The starting design is a 113-residue nanobody (VHH) modelled against a response regulator from Deinococcus, or possibly one domain of it.

Target: MTMYTGTLDAPLRHTPPILLVEDGGAMRTLQRFLLQREGWPLLECRDLADARAVLATTTPALVILDVKLPSGSGLELLPLIDRSRTRVLVMSGAAAEADLAPGVADAFLAKPFELSTFTALIEQLTN

Starting nanobody: QVQLQESGGGLVQAGGSLRLSCAASGNPRGLAAMGWYRQAPGKEREFVAAIFSSGDTMYADSVKGRFTISRDNAKNTVYLQMNSLKPEDTAVYYCASINRDYWGQGTQVTVSS

Co-folded model of the target and the binder:
């Protein structure tokens, strides 16, 4: 019994996963670190096709989606999400934020963002 | 359009220190969130530290208390001061613009035991 007690990682939560839809490697790696440090089960997608496939077979607790993806807008995923079971956090640059209708998501987070705001929103949206 | 260039890597004994620099050139406007990442052989690239325009910083648990990220906006340069180095810190270190997904070419850090 030598290696796991008192580890640096938080205990894994026994909840539906968070789905992260982000193509940028630096941002995705930071978001992964933040979410895994808090013990969230995580599914990662870099494009719309992978995200559609995951949503067809999985009901996440939360979808974090970037508006701008190489294959199109992350907002194209919204009709595939059962909002009675899945919360949505939209991440956007300032220019894209102006195009978002009220109620399209459960929360927005503009890039660049403050880390405390990111983690507080995740807790709010998943509890 | 933006180029990021790391420097300051090298070979160092365990317990030693190094300071990495990341100079931004080209058109470096809007580099609001900058970070350091590292990749050891056979491993996935991992987050090390970030600094945001607010001045806020964040560190991976494995480096917290040993590494310090800072920036000099006049020079468009981000630094990583690495103290109390361990063999486990051996990796290629990459500078990145987190919100723009621009990357440097990397600098090798090797910590001998």
């Amino acid at each position: 019994m030598t290696m796991y007690t008192g580890t640096l990682d938080a205990p894994l939560r026994h909840t539906p996963p968070i789905l992260l839809v982000e193509d940028g490697g630096a941002m995705r790696t930071l978001q992964r670190f933040l979410l895994q440090r808090e013990g969230w089960p995580l599914l990662e997608c870099r494009d719309l096709a992978d995200a559609r496939a995951v949503l067809a077979t999985t009901t996440p607790a939360l979808v974090i989606l970037d508006v701008k993806l190489p294959s199109g807008s992350g907002l194209e995923l919204l009709p595939l999400i059962d909002r009675s079971r899945t919360r949505v956090l939209v991440m956007s640059g300032a220019a894209a934020e102006a195009d978002l209708a009220p109620g399209v998501a459960d929360a927005f987070l503009a890039k660049p963002f403050e880390l405390s705001t990111f983690t507080a929103l995740i807790e709010q949206l998943t509890n | 359009q933006v180029q990021l260039q790391e420097s300051g890597g090298g070979l160092v004994q365990a317990g030693g220190s190094l300071r990495l620099s990341c100079a931004a050139s080209g058109n470096p406007r809007g580099l609001a969130a900058m970070g350091w990442y590292r990749q050891a052989p056979g491993k996935e690239r991992e987050f090390v530290a970030a600094i945001f325009s607010s001045g806020d910083t964040m560190y991976a648990d494995s480096v917290k208390g040993r590494f310090t990220i800072s920036r000099d906006n006049a020079k468009n340069t981000v630094y990583l001061q690495m103290n109390s180095l361990k063999p486990e810190d051996t990796a290629v270190y990459y500078c990145a613009s987190i919100n723009r997904d621009y990357w440097g070419q990397g600098t090798q850090v090797t910590v001998s035991s």

Numbering is sequential along each chain, not by an antibody scheme. The nanobody sits on a helix running from target G25 to R37 and a neighboring stretch around target P112 to L115. From CDR3, I98 lies against target A26, M27 and L30, while D101 hydrogen-bonds to the start of the helix. Framework Y37, F47 and W103 line the same helix, and CDR2 reaches target L115 through F52 and M58.

All structures here are predictions, and every change in binding is computed from them rather than measured. Each mutant is built on, and compared with, the best design so far, called the baseline.

## Mutant 1: position 96

The first substitution is A to L at position 96 in CDR3, where alanine grazes target A26. The calculation strongly disfavors it and finds no reliable binding pose. There may be too little room for leucine.

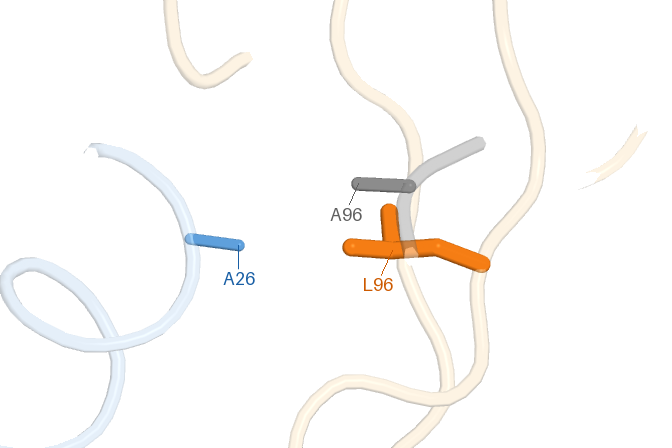
A to L at position 96 near target A26, with the old side chain gray, the new one orange and the target blue. Each close-up shows one of several predicted models, with close polar atoms joined by dashes; the text goes by what most predictions agree on, which may be fewer bonds.

## Mutant 2: positions 56 and 58

CDR2 takes D to E at position 56 and M to E at position 58. D56 lies near the similarly charged target E114, and M58 rests on target F33, L34 and L115. The pair is predicted to be very harmful. No convincing complex forms, leaving no contacts to explain why.

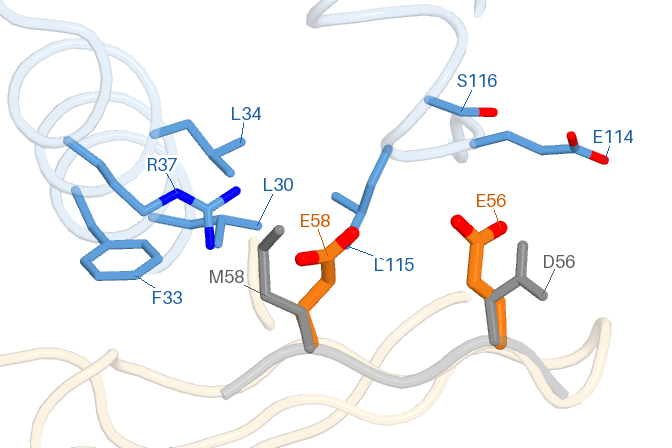
D to E at position 56 and M to E at position 58, overlaid on the baseline pose near target F33, R37, E114 and L115.

## Mutant 3: positions 52 and 96

F to I at position 52, which touches target L115, joins A to L at position 96, beside target A26. This is expected to hurt badly, and the nanobody's placement becomes uncertain. Leucine did the same alone, so little is learned about isoleucine.

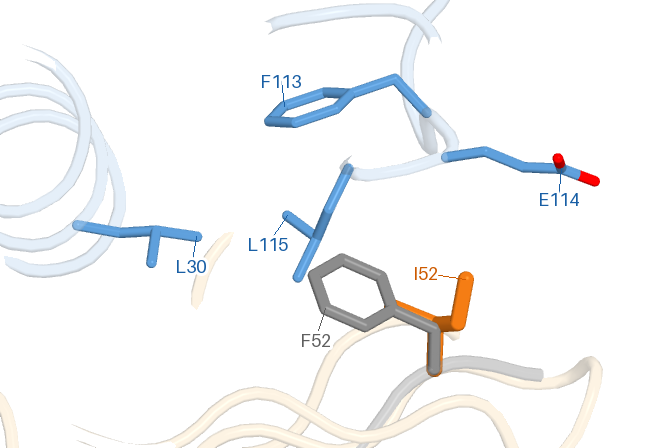
F to I at position 52, overlaid on the baseline pose near target L30 and L115.

## Mutant 4: positions 53 and 58

S to R at position 53, which has no lasting target contact, accompanies M to E at position 58, over target F33, L34 and L115. The modelled interaction gets stronger, and both substitutions enter the baseline.

Binder E58 keeps those nonpolar contacts and adds a salt bridge to target R37, while binder R53 brushes target P112. The bridge is a plausible cause, though arginine may also offset the added negative charge. Neither substitution is tested alone.

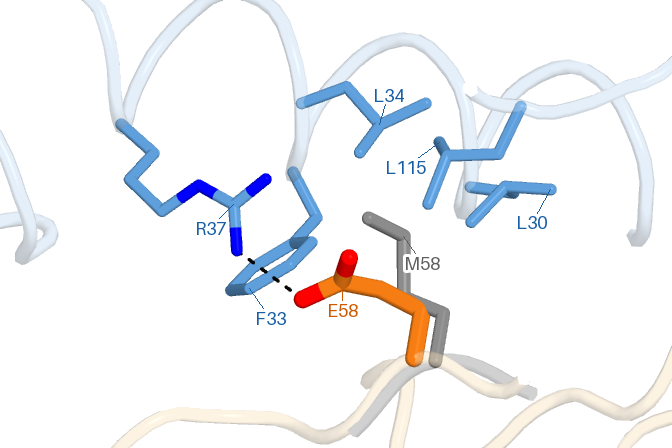
M to E at position 58, with target F33, L34, R37 and L115.

## Mutant 5: positions 52 and 101

Next come F to Y at position 52 and D to E at position 101. Binder F52 now touches target F113 and L115, while binder D101 rests on target G24 and hydrogen-bonds to the backbone of G25 and A26. The modelled interaction gets much weaker.

Binder E101 adds a backbone hydrogen bond to target M27 but approaches the acidic target E22. Binder Y52 loses target F113, and binder E58 loses target F33. Repulsion and lost packing may outweigh the extra bond, though either substitution could be responsible.

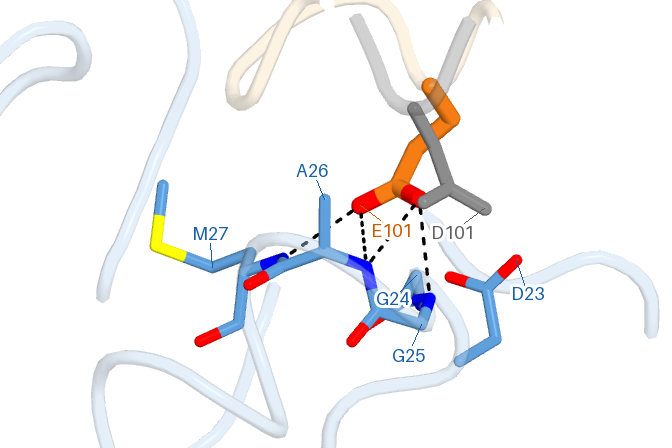
D to E at position 101, with target G24, G25, A26 and M27.

## Mutant 6: position 98

I to R at position 98 replaces a side chain lying against target M27 and L30. The predicted harm is large, and no dependable pose emerges. This nonpolar patch probably cannot accommodate a long, charged residue.

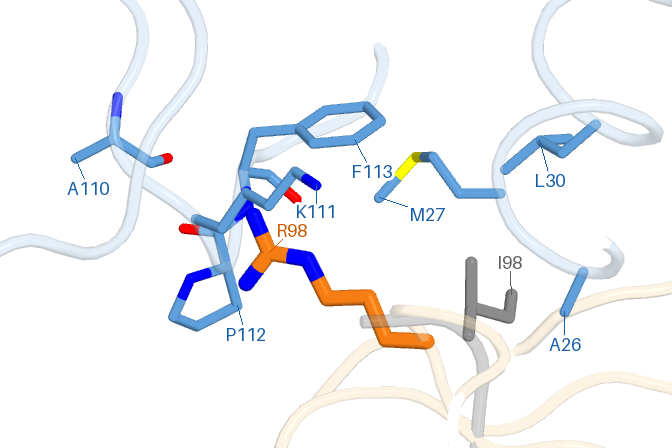
I to R at position 98, overlaid on the baseline pose near target M27 and L30.

## Mutant 7: position 99

N to F at position 99 changes a CDR3 residue that touches only target P112. The calculation favors it, and it joins the baseline.

The ring contacts target M27, K111, P112 and F113, and binder F52 gains contact with target E114. Phenylalanine likely covers nonpolar surface that the smaller, polar asparagine leaves exposed.

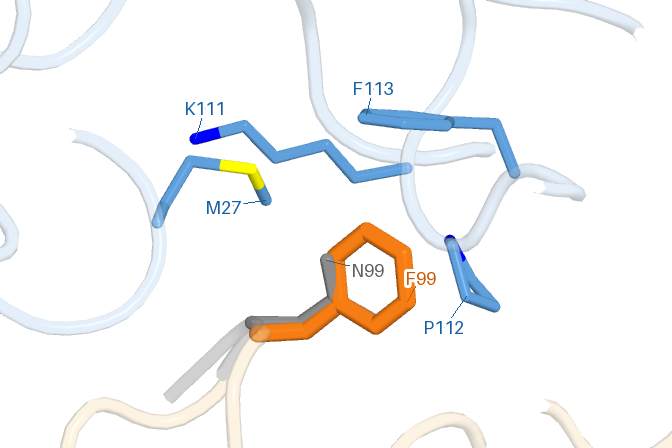
N to F at position 99, with target M27, K111, P112 and F113.

## Mutant 8: position 99

F to Y at position 99 adds a hydroxyl to the ring nestled among target M27, K111, P112 and F113. It is expected to hurt, so phenylalanine stays.

Tyrosine keeps those contacts and hydrogen-bonds to the backbone of target F113, but binder F52 loses target E114. The new bond may not repay the cost of removing water from the hydroxyl.

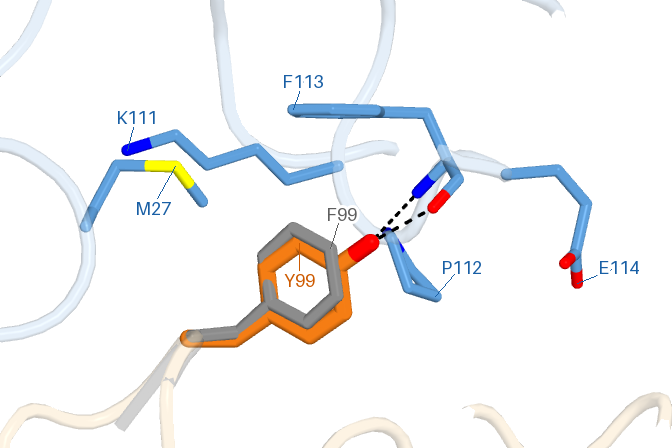
F to Y at position 99, with target M27, P112, F113 and E114.

## Mutant 9: positions 58 and 97

E to D at position 58 shortens the side chain that lies on target F33, L34 and L115 and pairs with R37. With it comes S to N at position 97, which skims target A26. Together they are strongly disfavored, with no trustworthy pose. Aspartate may fall short, or asparagine may crowd CDR3.

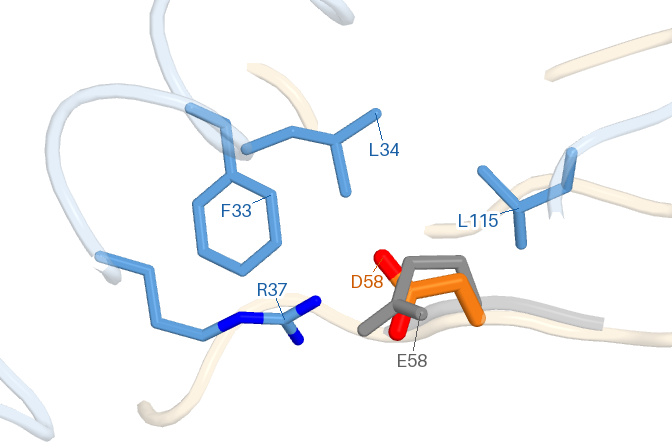
E to D at position 58, overlaid on the baseline pose near target F33, L34 and R37.

## Mutant 10: position 52

F to W at position 52 enlarges the ring touching target E114 and L115. It is predicted to be harmless but no improvement, and the baseline stands. Tryptophan also reaches target L30 and hydrogen-bonds to the backbone of target F113, gains that leave the neutral result unexplained.

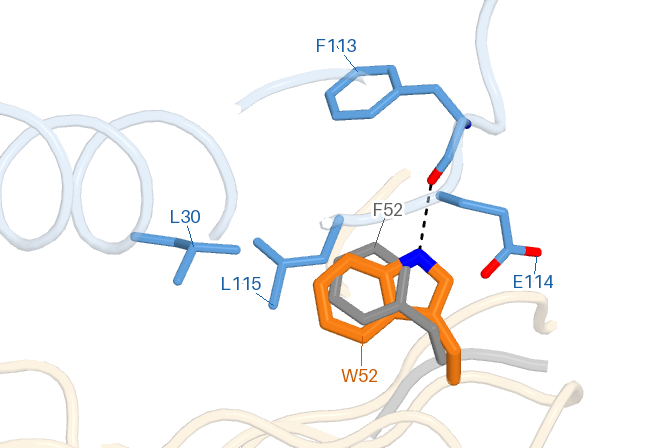
F to W at position 52, with target L30, F113, E114 and L115.

## Mutant 11: positions 54 and 59

This mutant combines S to G at position 54 with Y to L at position 59. The serine hydrogen-bonds to target E114, and the tyrosine lightly touches target F33 and R37. The modelled interaction weakens sharply.

Neither new residue holds a target contact, and the nanobody shifts. The lost hydrogen bond or a loosened CDR2 could be the cause.

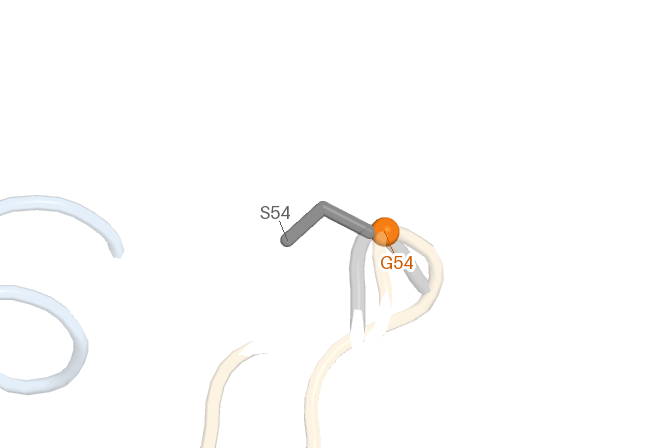
S to G at position 54, with the earlier binder overlaid on the mutant's pose and no target residue near enough to draw.

## Mutant 12: position 56

D to L at position 56 removes a negative charge near target E114. Predicted binding is essentially unchanged, so aspartate stays.

Leucine grazes target E114, L115 and S116, and binder D61 gains a salt bridge to target R37. Repulsion at position 56 is perhaps only a minor burden.

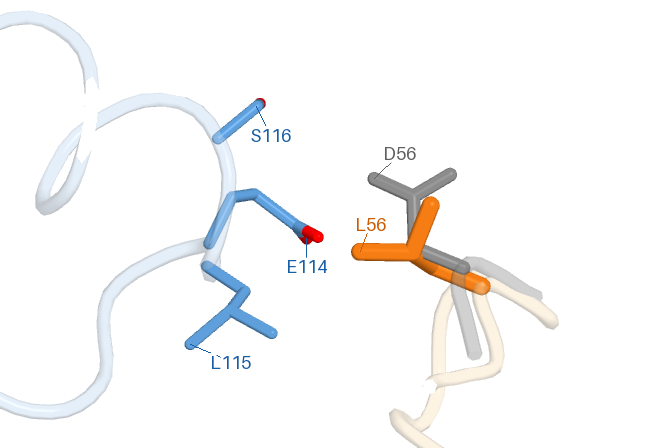
D to L at position 56, with target E114, L115 and S116.

## Mutant 13: position 98

I to F at position 98 puts a ring where isoleucine meets target M27 and L30. The calculation heavily disfavors it. Phenylalanine keeps target L30 but trades M27 for A26, suggesting that shape matters here as well as nonpolar character.

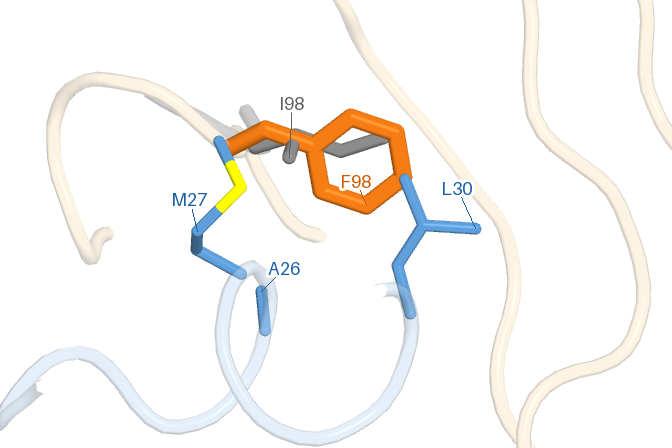
I to F at position 98, with target A26, M27 and L30.

## Mutant 14: position 52

F to S at position 52 removes the ring resting on target E114 and L115. The modelled interaction holds about level, and the baseline is kept. Serine hydrogen-bonds to target E114, which may compensate for the lost packing.

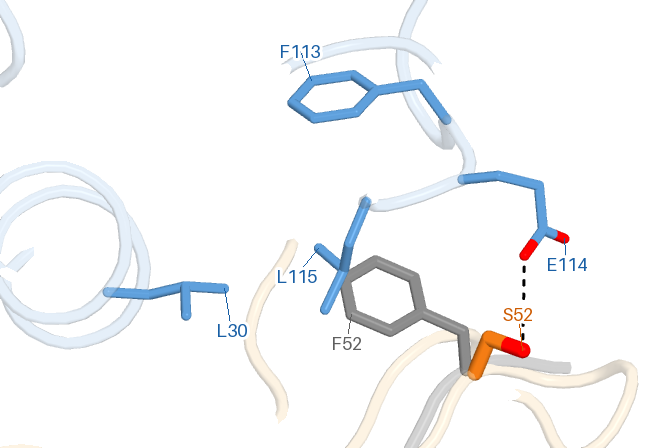
F to S at position 52, with target L30, E114 and L115.

## Mutant 15: positions 59 and 99

Y to M at position 59, at the edge of target F33 and R37, is paired with F to W at position 99, against target M27 and K111 to F113. They are expected to hurt greatly, and the model settles on no clear pose. Tryptophan may be too bulky, but both mutants that replace binder Y59 fare badly, so that loss could matter too.

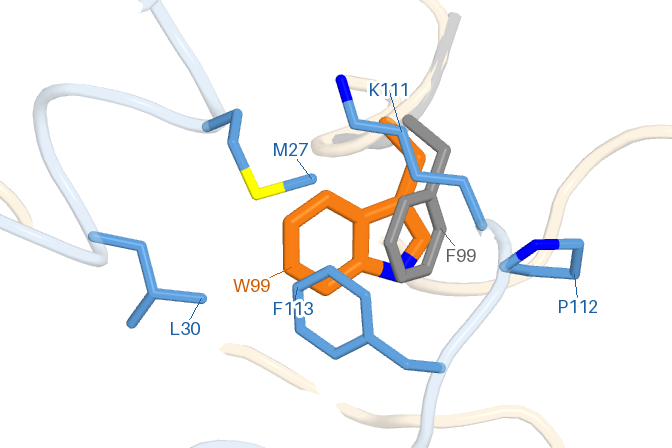
F to W at position 99, overlaid on the baseline pose near target M27, P112 and F113.

## Mutant 16: position 56

D to E at position 56 lengthens the acidic side chain near target E114. It is predicted to be helpful and is carried forward.

Although still near that charge, glutamate lies against target L115 and S116, hydrogen-bonding to both backbones and the serine side chain. Binder E44 also gains a hydrogen bond to target Y4. The extra reach probably explains the benefit. Binder E56 and E58 are strongly disfavored together in mutant 2, which lacks R53 and F99, so their effect appears to depend on the surrounding sequence.

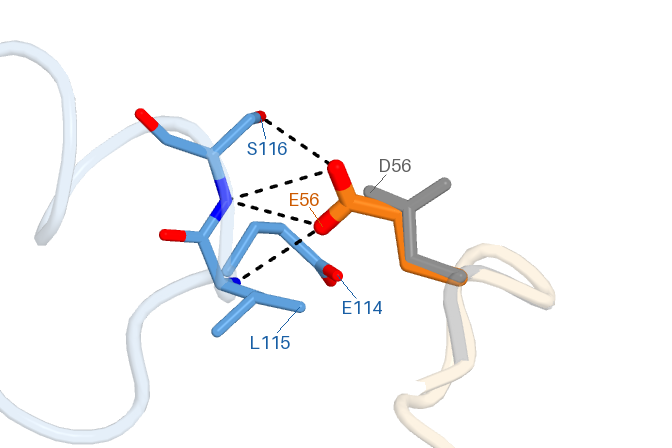
D to E at position 56, with target E114, L115 and S116.

## What the target wants

Mutant 16 is the best design, with much stronger predicted binding than the start and a confidently modelled interface. It carries S to R at position 53, D to E at position 56, M to E at position 58 and N to F at position 99.

Final nanobody: QVQLQESGGGLVQAGGSLRLSCAASGNPRGLAAMGWYRQAPGKEREFVAAIFRSGETEYADSVKGRFTISRDNAKNTVYLQMNSLKPEDTAVYYCASIFRDYWGQGTQVTVSS

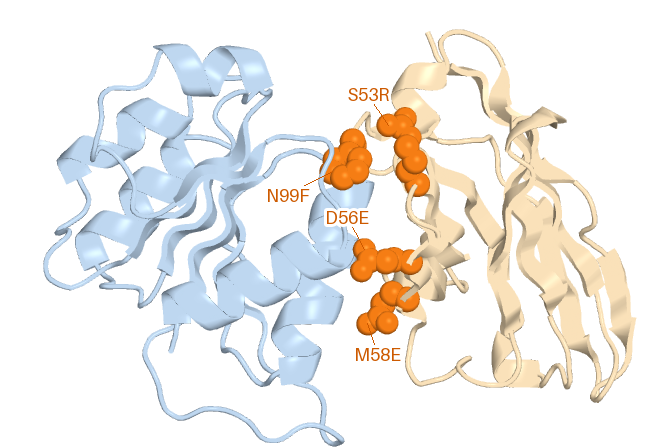
The final complex, with the target pale blue, the binder pale orange and the substituted side chains as orange spheres.

The predictions favor a closely fitted nonpolar center: binder I98 on target M27 and L30, and binder F99 between target M27 and the K111 to F113 loop. Framework Y37, F47 and W103 support the helix contact but are never varied.

Around that center, they favor polar side chains of suitable length. Binder E56 reaches target L115 and S116, binder E58 (introduced with R53) pairs with target R37, binder S54 bonds to target E114, and binder D101 caps the helix at target G25 and A26. Binder position 52 is tolerant, accepting tryptophan or serine without gain.

The calculation disfavors leucine at binder position 96, arginine or phenylalanine at 98, and tyrosine at 99. Glycine at 54, aspartate at 58, asparagine at 97, tryptophan at 99, glutamate at 101 and replacements of Y59 are suspect, though seen only in pairs. An extra hydrogen bond does not by itself improve predicted binding: the favored mutants add contacts while preserving the nonpolar center.